# Editing a nanobody against a carboxypeptidase-like regulatory domain

The target was a carboxypeptidase-like regulatory domain-containing protein from Streptomycetaceae.

Target sequence: MHVNPPKHWGKYAGTVLGADDAGGTAPLAGATVRLDAKTSSHTLTTAEDGTFALWLDARDAPLTVTVTKDGYQPATAKVKIEKGETTIGDFTLKKAP

Starting nanobody, numbered sequentially along the chain: EVQLVESGGGLVEAGGSLRLSCVASGLTSSINRMAWFRQVPGQEREFVSHIRVSGGNTYYADSVKGRFTISRDNAKNAMYLQMNELKPDDTAVYYCAADKYEYGRSIRASNYDFWGQGTQVTVSS

Here is the predicted structure of the unmutated complex.
């Protein structure tokens, strides 16, 4: 019996923090994490601790990742996913001017 | 170069707690992530948790989430692992590790550039 994800899949996970003007940070809940892959798109929302995660087909990488939250400057990154790995994509968003 | 020194290991009964420490010294401005791994003889090192130096982002292996808490004291270049509700399966040598961390790196042990000597944690039933 085999309950693992499909063999070509990897996990993309991380935490989104929001920076304040005084140099501190805190988890940013309710941020939107948009993942645009070669053939698919995914939209995640960060949990109360700022975390997000998704299992996806590593062959559909690289991902273009866009993180947004009202009141914060958006952030973007490009990331490869490897099958069977947990790939970490952490963000710290600055407040909007 | 960076040197990492762990402390705080020991023998504890199941259900108990321990706090591990790791102090970094040397060229520490070159590290941006610190992590805990653990290893049972005859097995590969298993990821436990990491903390990012800038920003403080954390991540935990599923087997320890909710029981272990990683933290960092930037002024002391120190990292801690508070281990609660310990189980016999947590018995292992615990290693401190560090790397320069680039966005998109995996939690795989081979990504970490610096390692401590390890500290033994033994949880009796």
């Amino acid at each position: 019996m085999h309950v693992n994800p499909p063999k070509h899949w990897g996990k993309y996970a991380g935490t989104v923090l929001g920076a304040d003007d005084a140099g501190g940070t805190a988890p940013l809940a309710g941020a939107t994490v948009r993942l645009d892959a070669k053939t698919s798109s995914h939209t995640l929302t960060t949990a109360e601790d700022g975390t997000f995660a998704l299992w996806l087909d590593a062959r559909d990488a690289p991902l273009t990742v866009t993180v947004t939250k009202d009141g914060y400057q958006p952030a973007t990154a490009k990331v490869k996913i490897e099958k069977g790995e947990t790939t970490i994509g952490d963000f710290t968003l600055k407040k909007a001017p | 170069e960076v040197q990492l020194v762990e402390s705080g290991g020991g023998l504890v009964e199941a259900g108990g707690s321990l706090r591990l420490s790791c102090v970094a010294s040397g060229l520490t401005s070159s590290i941006n992530r610190m992590a805990w791994f653990r290893q049972v003889p005859g097995q590969e090192r298993e990821f436990v948790s990491h903390i990012r130096v800038s920003g403080g982002n954390t991540y935990y292996a599923d087997s320890v989430k909710g029981r272990f808490t990683i933290s960092r004291d930037n002024a002391k270049n120190a990292m801690y692992l508070q281990m609660n509700e310990l189980k016999p399966d947590d018995t292992a040598v615990y290693y401190c590790a560090a790397d320069k961390y680039e966005y998109g790196r995996s939690i795989r042990a081979s990504n970490y550039d610096f390692w401590g000597q390890g500290t033994q944690v033994t949880v009796s039933s």

All structures were computer models of the complex, and all binding outcomes were predicted from them rather than measured.

## CDR2 and CDR3 along the target's strands

The first trial combined R52Y in CDR2 with R105K in CDR3, and the variant was predicted to associate less readily than the starting nanobody, which remained the working design. Binder Y52 packed against target D90, as the arginine had, and added a hydrogen bond to it, while K105 kept the backbone bond to target I88. Nearby, however, binder G55 lost its bond to target T25, and binder N57 lost its hold on target D90 and the T15 backbone. This loosening of CDR2 may have outweighed the new bond.

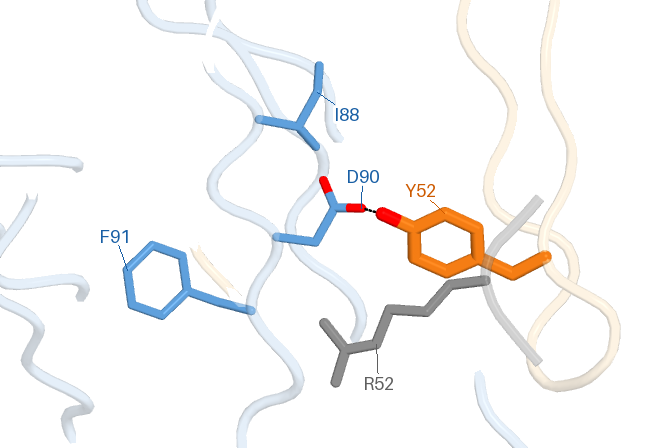
R52Y beside target I88, D90 and F91, with the old side chain in gray, the new one in orange and target residues in blue. Dashes in these pictures mark polar contacts in a single prediction; some don't hold up in repeat predictions, and the text doesn't count them.

Introduced together, N57Y and Y59N in CDR2 and R108H in CDR3 were a large predicted setback. Binder N57 had bonded to the target T15 backbone, Y59 had covered target A13, T86 and I88, and R108 had formed salt bridges with target E82 and E85. The variant could not be placed reliably on the target, so the loss could not be traced to any one edit.

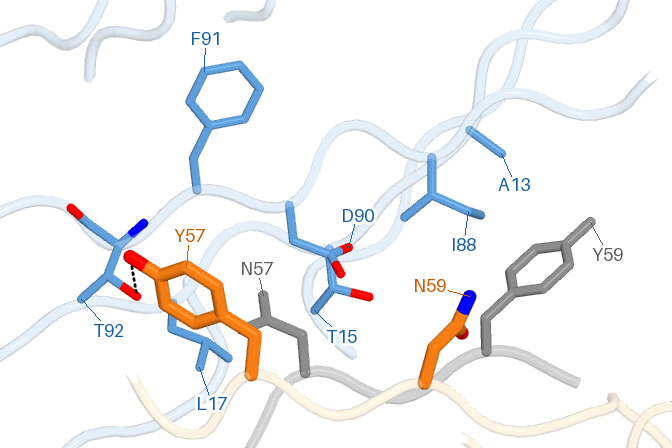
N57Y and Y59N with target A13, T15, L17, I88 and D90.

Following T58V in CDR2 and Y103P in CDR3, the target was expected to be bound better, and both edits entered the working design. Binder Y103 had hydrogen-bonded to target Y12 and packed against A77, V79, G89 and F91, whereas proline made no lasting contact. V58 only grazed target T15, where threonine had made a backbone bond, although binder N57 gained a bond to that residue. The contacts scarcely explained the improvement, though proline may have stiffened CDR3 in a useful shape.

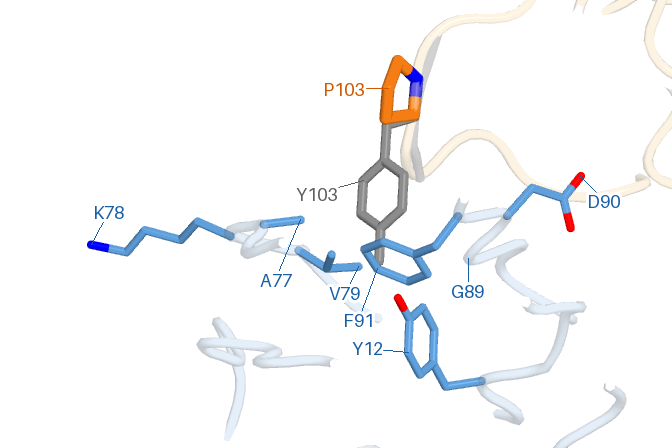
Y103P with target Y12, A77, V79, G89 and F91.

## The surface around target T15 and I88

The variant carrying H50P and G56D in CDR2 and R105K in CDR3 was modelled as associating far less readily than the working design. Binder P50 lost the histidine's packing on target I88, and K105 lost the backbone bond to that residue. D56 reached target L17 and T25, and binder V58 gained a backbone bond to target T15, but the nanobody shifted, and binder G55 and N57 lost their bonds to target T25 and T15, respectively. Proline, which lacks a backbone amide hydrogen, may have distorted the base of CDR2.

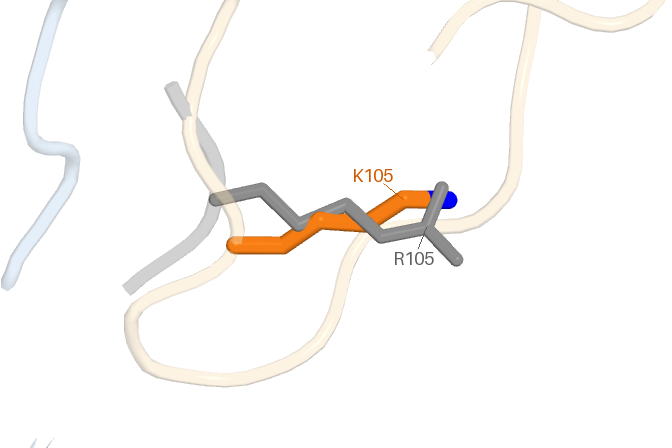
R105K, with the old binder laid onto the new pose and no target residue close enough to be drawn.

In the next trial, N32L in CDR1, N57G and the reversion V58T proved a large setback for predicted binding, leaving no trustworthy pose. Binder N32 had made no regular contact and V58 very little, whereas N57 had bonded to target T15 and packed against L17 and D90. Removal of that side chain was the likeliest cause, though it was not tested alone.

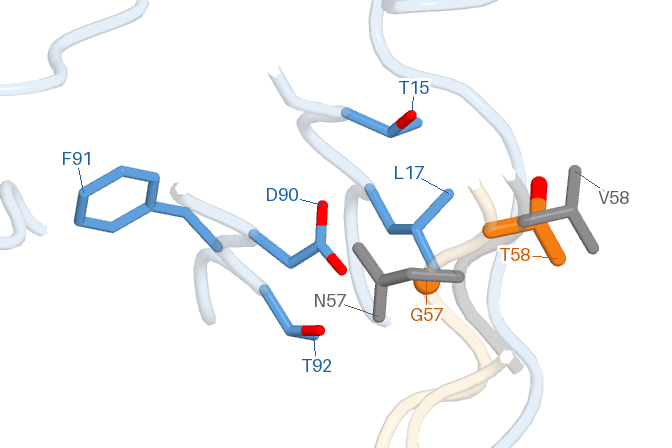
N57G and V58T with target T15, L17, D90, F91 and T92.

After Y59H in CDR2 and Y101F and G104S in CDR3, the target was predicted to be bound less well. The smaller binder H59 still reached target I88 but no longer covered A13 or T86. F101, lacking the tyrosine hydroxyl, lost both the bond to the target I88 backbone and the packing there. S104 bonded to that backbone, as glycine had, and added packing on target V79. The losses at the aromatic positions offered the simplest explanation.

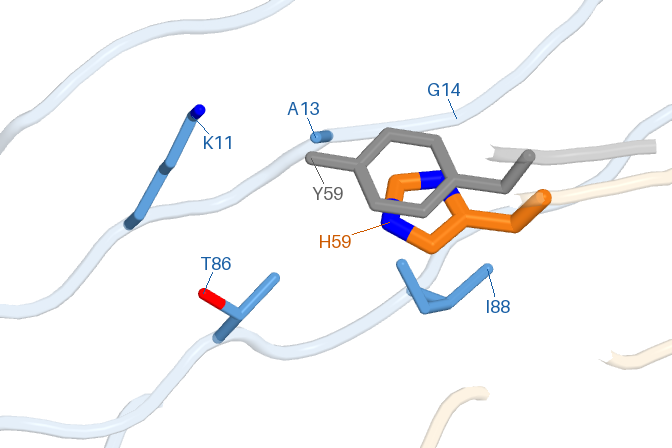
Y59H with target K11, A13, G14, T86 and I88.

A variant with G55T, N57D and Y59V, all in CDR2, was computed to associate far less readily and had no dependable pose. Binder G55 had made a backbone bond to target T25. Aspartate at 57 could not donate hydrogen bonds as asparagine had and would bring negative charge close to target D90, while valine at 59 would cover less surface than tyrosine. Either could have contributed.

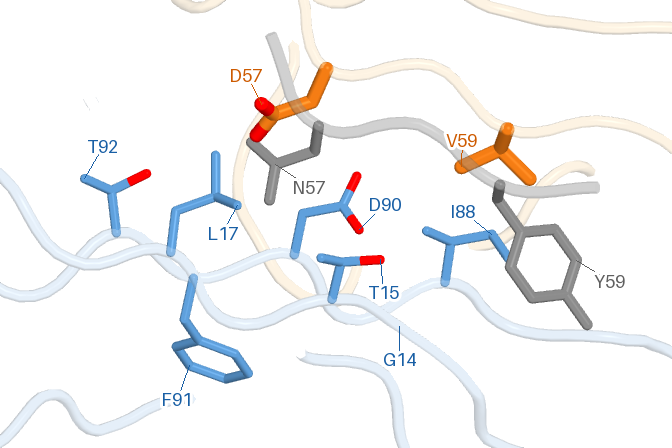
N57D and Y59V with target G14, T15, L17, I88 and D90.

## CDR3 and the target loop from K80 to E85

Placed in the working design, G55S in CDR2 with R105N and R108M in CDR3 amounted to a predicted setback. Binder M108 still packed on target E85 but, being uncharged, gave up the salt bridge. S55 lost the backbone bond to target T25, while N105 preserved the one to target I88. Binder Y101 also left target I88, and a new bond from framework K65 to target T51 apparently did not compensate.

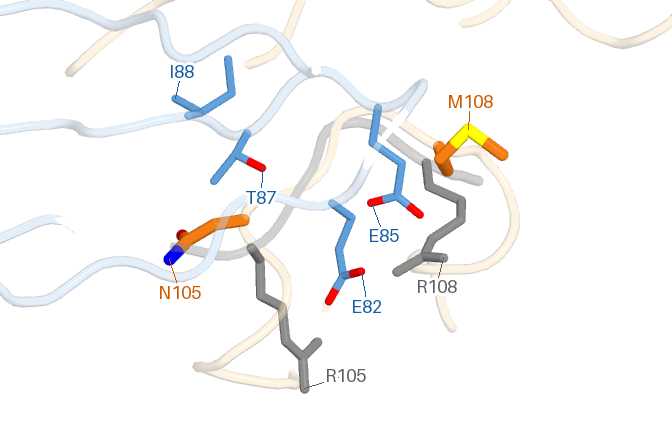
R105N and R108M with target E82, E85, T87 and I88.

Following N32D in CDR1 and G104S and R108K in CDR3, the target was expected to be bound far better, and this variant became the working design. Binder S104 exchanged glycine's backbone bond to target I88 for packing on target K80 and a bond to its backbone. K108 still lay against target E85 but formed its salt bridge with E82. D32, like the asparagine, made no stable contact.

Elsewhere, binder F47 met target I88, V58 bonded through its backbone to target T15, and Y59 traded target T86 for G14, while binder N57 lost a bond to target T15 and Y101 its packing on target I88. A better fit to the target loop was a plausible explanation, but G104S had also appeared in a variant predicted to be weaker, and no edit could be credited alone.

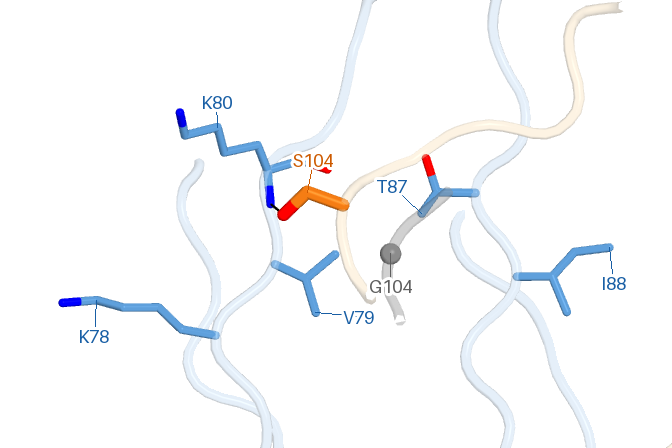
G104S with target K78, V79, K80, T87 and I88.

## The binder residues around target D90

The variant with H50N and N57Y in CDR2 and K108N in CDR3 was predicted to associate far less readily. Binder N50 lost the histidine's packing on target I88 and its bond to D90. Y57 spread across the site and bonded to target T92, but gave up asparagine's bonds to the target T15 and F91 backbones. N108 replaced the salt bridge to target E82 with a hydrogen bond to E85. Binder R52 also lost its packing on target D90. Broader packing at 57 seemed a poor exchange for these specific contacts.

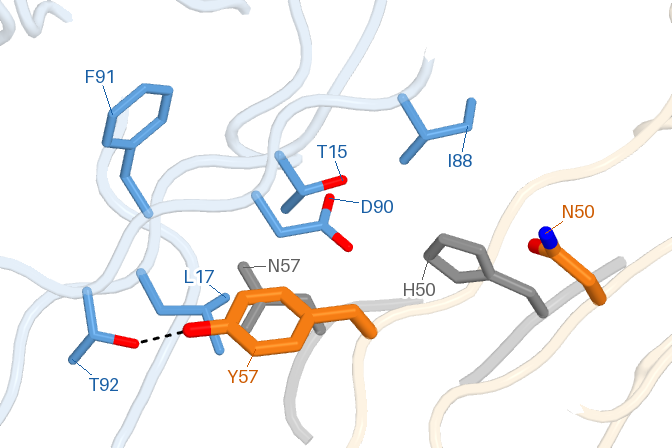
N57Y and H50N with target T15, I88, D90, F91 and T92.

Brought into CDR2 together, H50N, R52Y and V58G were a large setback for modelled binding, and no credible pose emerged. Binder H50 and R52 had held target D90 by a hydrogen bond and a salt bridge, so the edits probably left that carboxylate poorly matched. Glycine may also have loosened the backbone at 58, which had bonded to target T15.

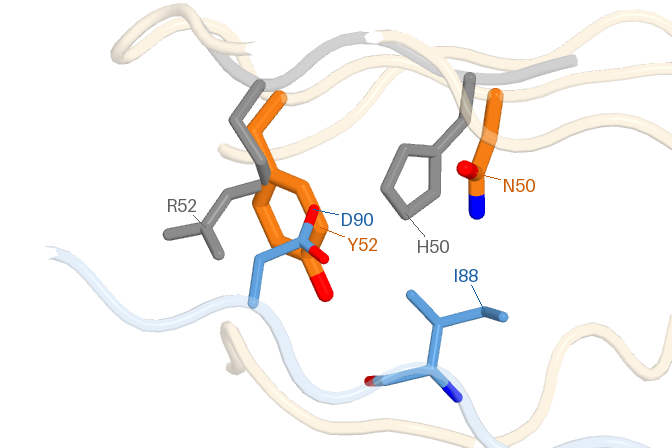
R52Y and H50N with target I88 and D90.

## CDR3 and the neighboring contacts

With K100T and E102Q in CDR3, the target was expected to be bound far worse. Neither position held a steady contact before or after. Binder Y101, between them, lost its bond to the target I88 backbone, F47 left target I88, and Y59 moved from target G14 to T86. An indirect effect on the loop's shape was possible, but the contacts did not account for the size of the loss.

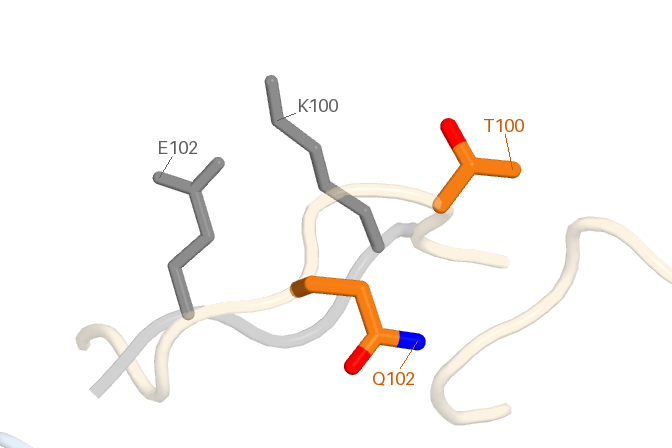
K100T and E102Q, with no target residue close enough to be drawn.

The variant bearing V58S in CDR2 and P103W and S106N in CDR3 was computed to associate far less readily. Binder S58 kept the backbone bond to target T15, N106 kept the bond to target E82, and W103 found no lasting contact where proline had brushed the surface. Although binder R105 regained its backbone bond to target I88, F47 lost target I88, Y59 lost target G14, and D62 lost a salt bridge to target K11. This suggested a less favorable seating of the whole nanobody.

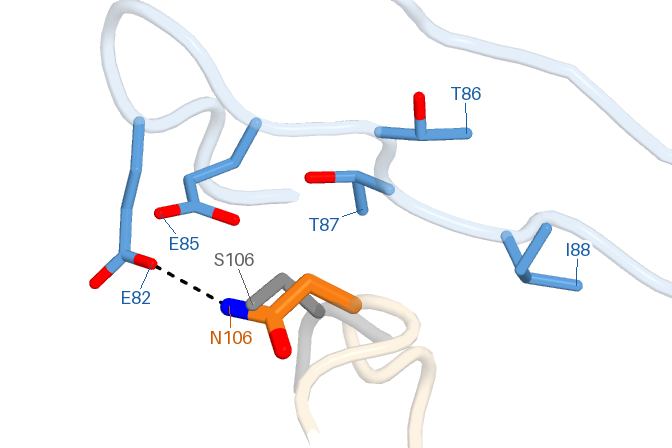
S106N with target E82, E85, T86, T87 and I88.

Applied to the working design, N57T and V58T in CDR2 and K108Y in CDR3 brought a large predicted setback, with no reliable placement on the target. Threonine at binder position 57 was probably unable to span the target T15 and F91 backbones as asparagine had, and tyrosine at 108 had no charge to offer target E82.

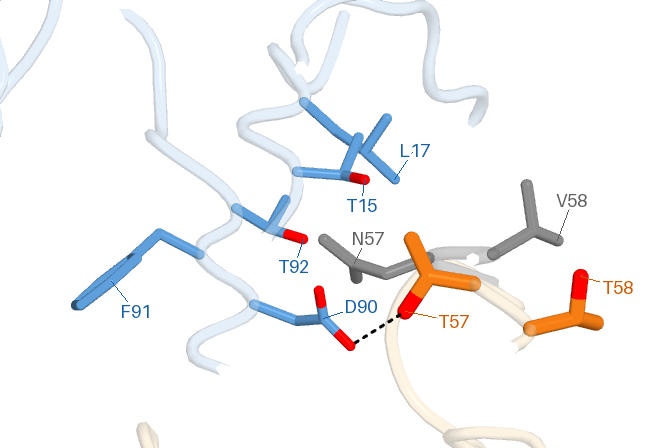
N57T and V58T with target T15, L17, D90, F91 and T92.

Following Y101R, S104R and R105H in CDR3, the target was predicted to be bound far worse. Neither new arginine settled against it, so binder Y101's bonds to the target I88 and D90 backbones and S104's hold on target K80 were lost. H105 gained bonds to the target I88 backbone, but binder F47 and Y59 lost target I88 and G14, respectively. The long arginines may have fitted poorly, and R104 may have been repelled by target K80.

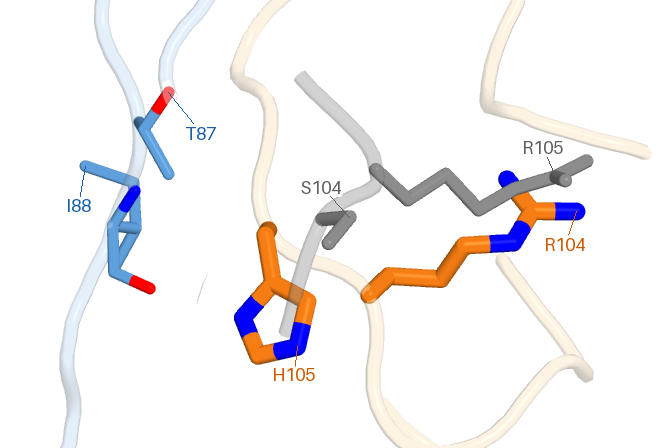
S104R and R105H with target T87 and I88, the old binder laid onto the new pose.

## CDR2 and the target strand from D90 to T92

The variant with S30D in CDR1, G55T in CDR2 and E102Q in CDR3 was modelled as associating more readily, and it became the working design. Binder D30 and Q102 made no regular contact, and T55, like glycine, only skimmed target L17, T25 and T92. The changes lay elsewhere: binder N57 gained bonds to target T15 and T92, and H50 added packing on target D90, while F47 left target I88 and Y101 lost its bonds to the target backbone. A closer fit of CDR2 may have been responsible. G55T and E102Q had each appeared in variants predicted to be far weaker, so neither guaranteed a gain.

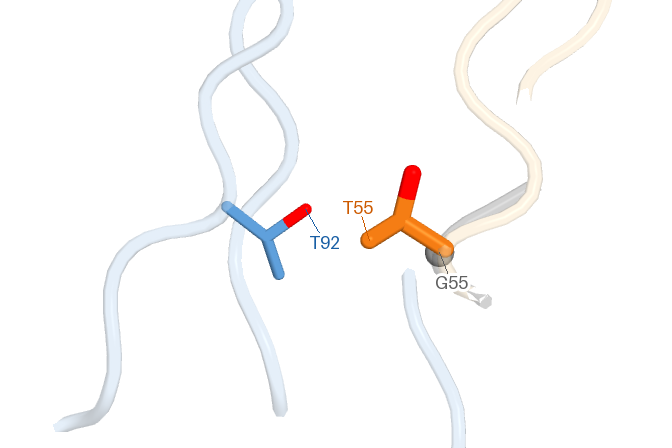
G55T beside target T92.

Introduced into this binder, H50Y and N57D in CDR2 were a large predicted setback and left the pose unresolved. Binder H50 had packed on target I88 and bonded to D90, while N57 had bonded to target T15, F91 and T92. Tyrosine may have crowded the first site, and aspartate again brought a like charge near target D90 while removing a hydrogen-bond donor.

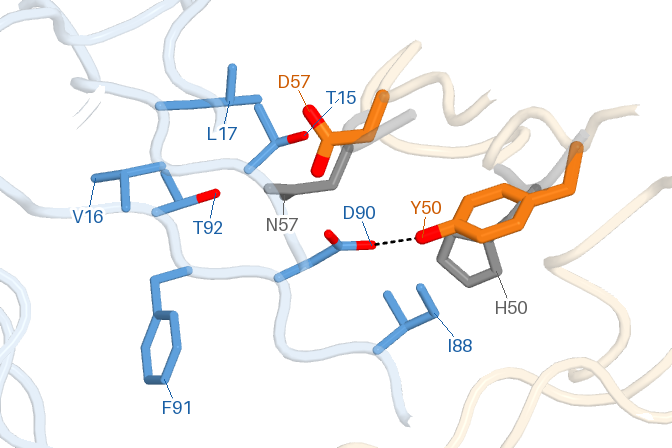
N57D and H50Y with target T15, L17, I88, D90, F91 and T92.

## What the target asks of a binder

The best design carried S30D, N32D, G55T, T58V, E102Q, Y103P, G104S and R108K. It was predicted to bind far better than the starting nanobody, with a confidently modelled interface.

Best design: EVQLVESGGGLVEAGGSLRLSCVASGLTSDIDRMAWFRQVPGQEREFVSHIRVSTGNVYYADSVKGRFTISRDNAKNAMYLQMNELKPDDTAVYYCAADKYQPSRSIKASNYDFWGQGTQVTVSS

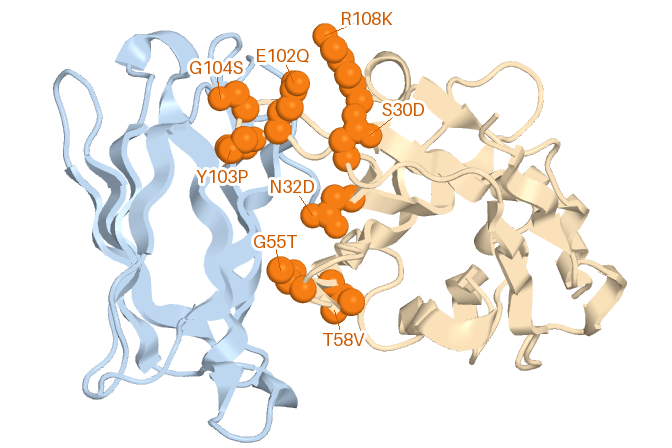
The whole final complex, with the target in pale blue, the binder in pale orange and side chains that differ from the start as orange spheres.

In CDR2, the predictions favored a compact amide at binder position 57, bonding to target T15, F91 and T92, together with H50 and a positive R52 against target D90. They favored the broad ring of binder Y59 over target A13, G14 and I88, with V58 bonding through its backbone to target T15. Every variant that replaced H50, R52, N57 or Y59 was predicted to be weaker, although each also carried other edits.

In CDR3, binder I107 supplied hydrophobic packing on target T86 and I88 and a backbone bond to T86, though it was never varied. The predictions favored small polar side chains at 104 and 106, facing target K80 and E82, proline at 103, and a positive residue at 108 beside target E82 and E85. Framework K65 added a salt bridge to target D49.

They argued against negative charge or altered size at binder position 57, smaller side chains at 59, loss of charge at 108, and arginines at 101 and 104. Edits with no direct contact accompanied both predicted gains and losses, so they were best judged by their effect on the whole interface.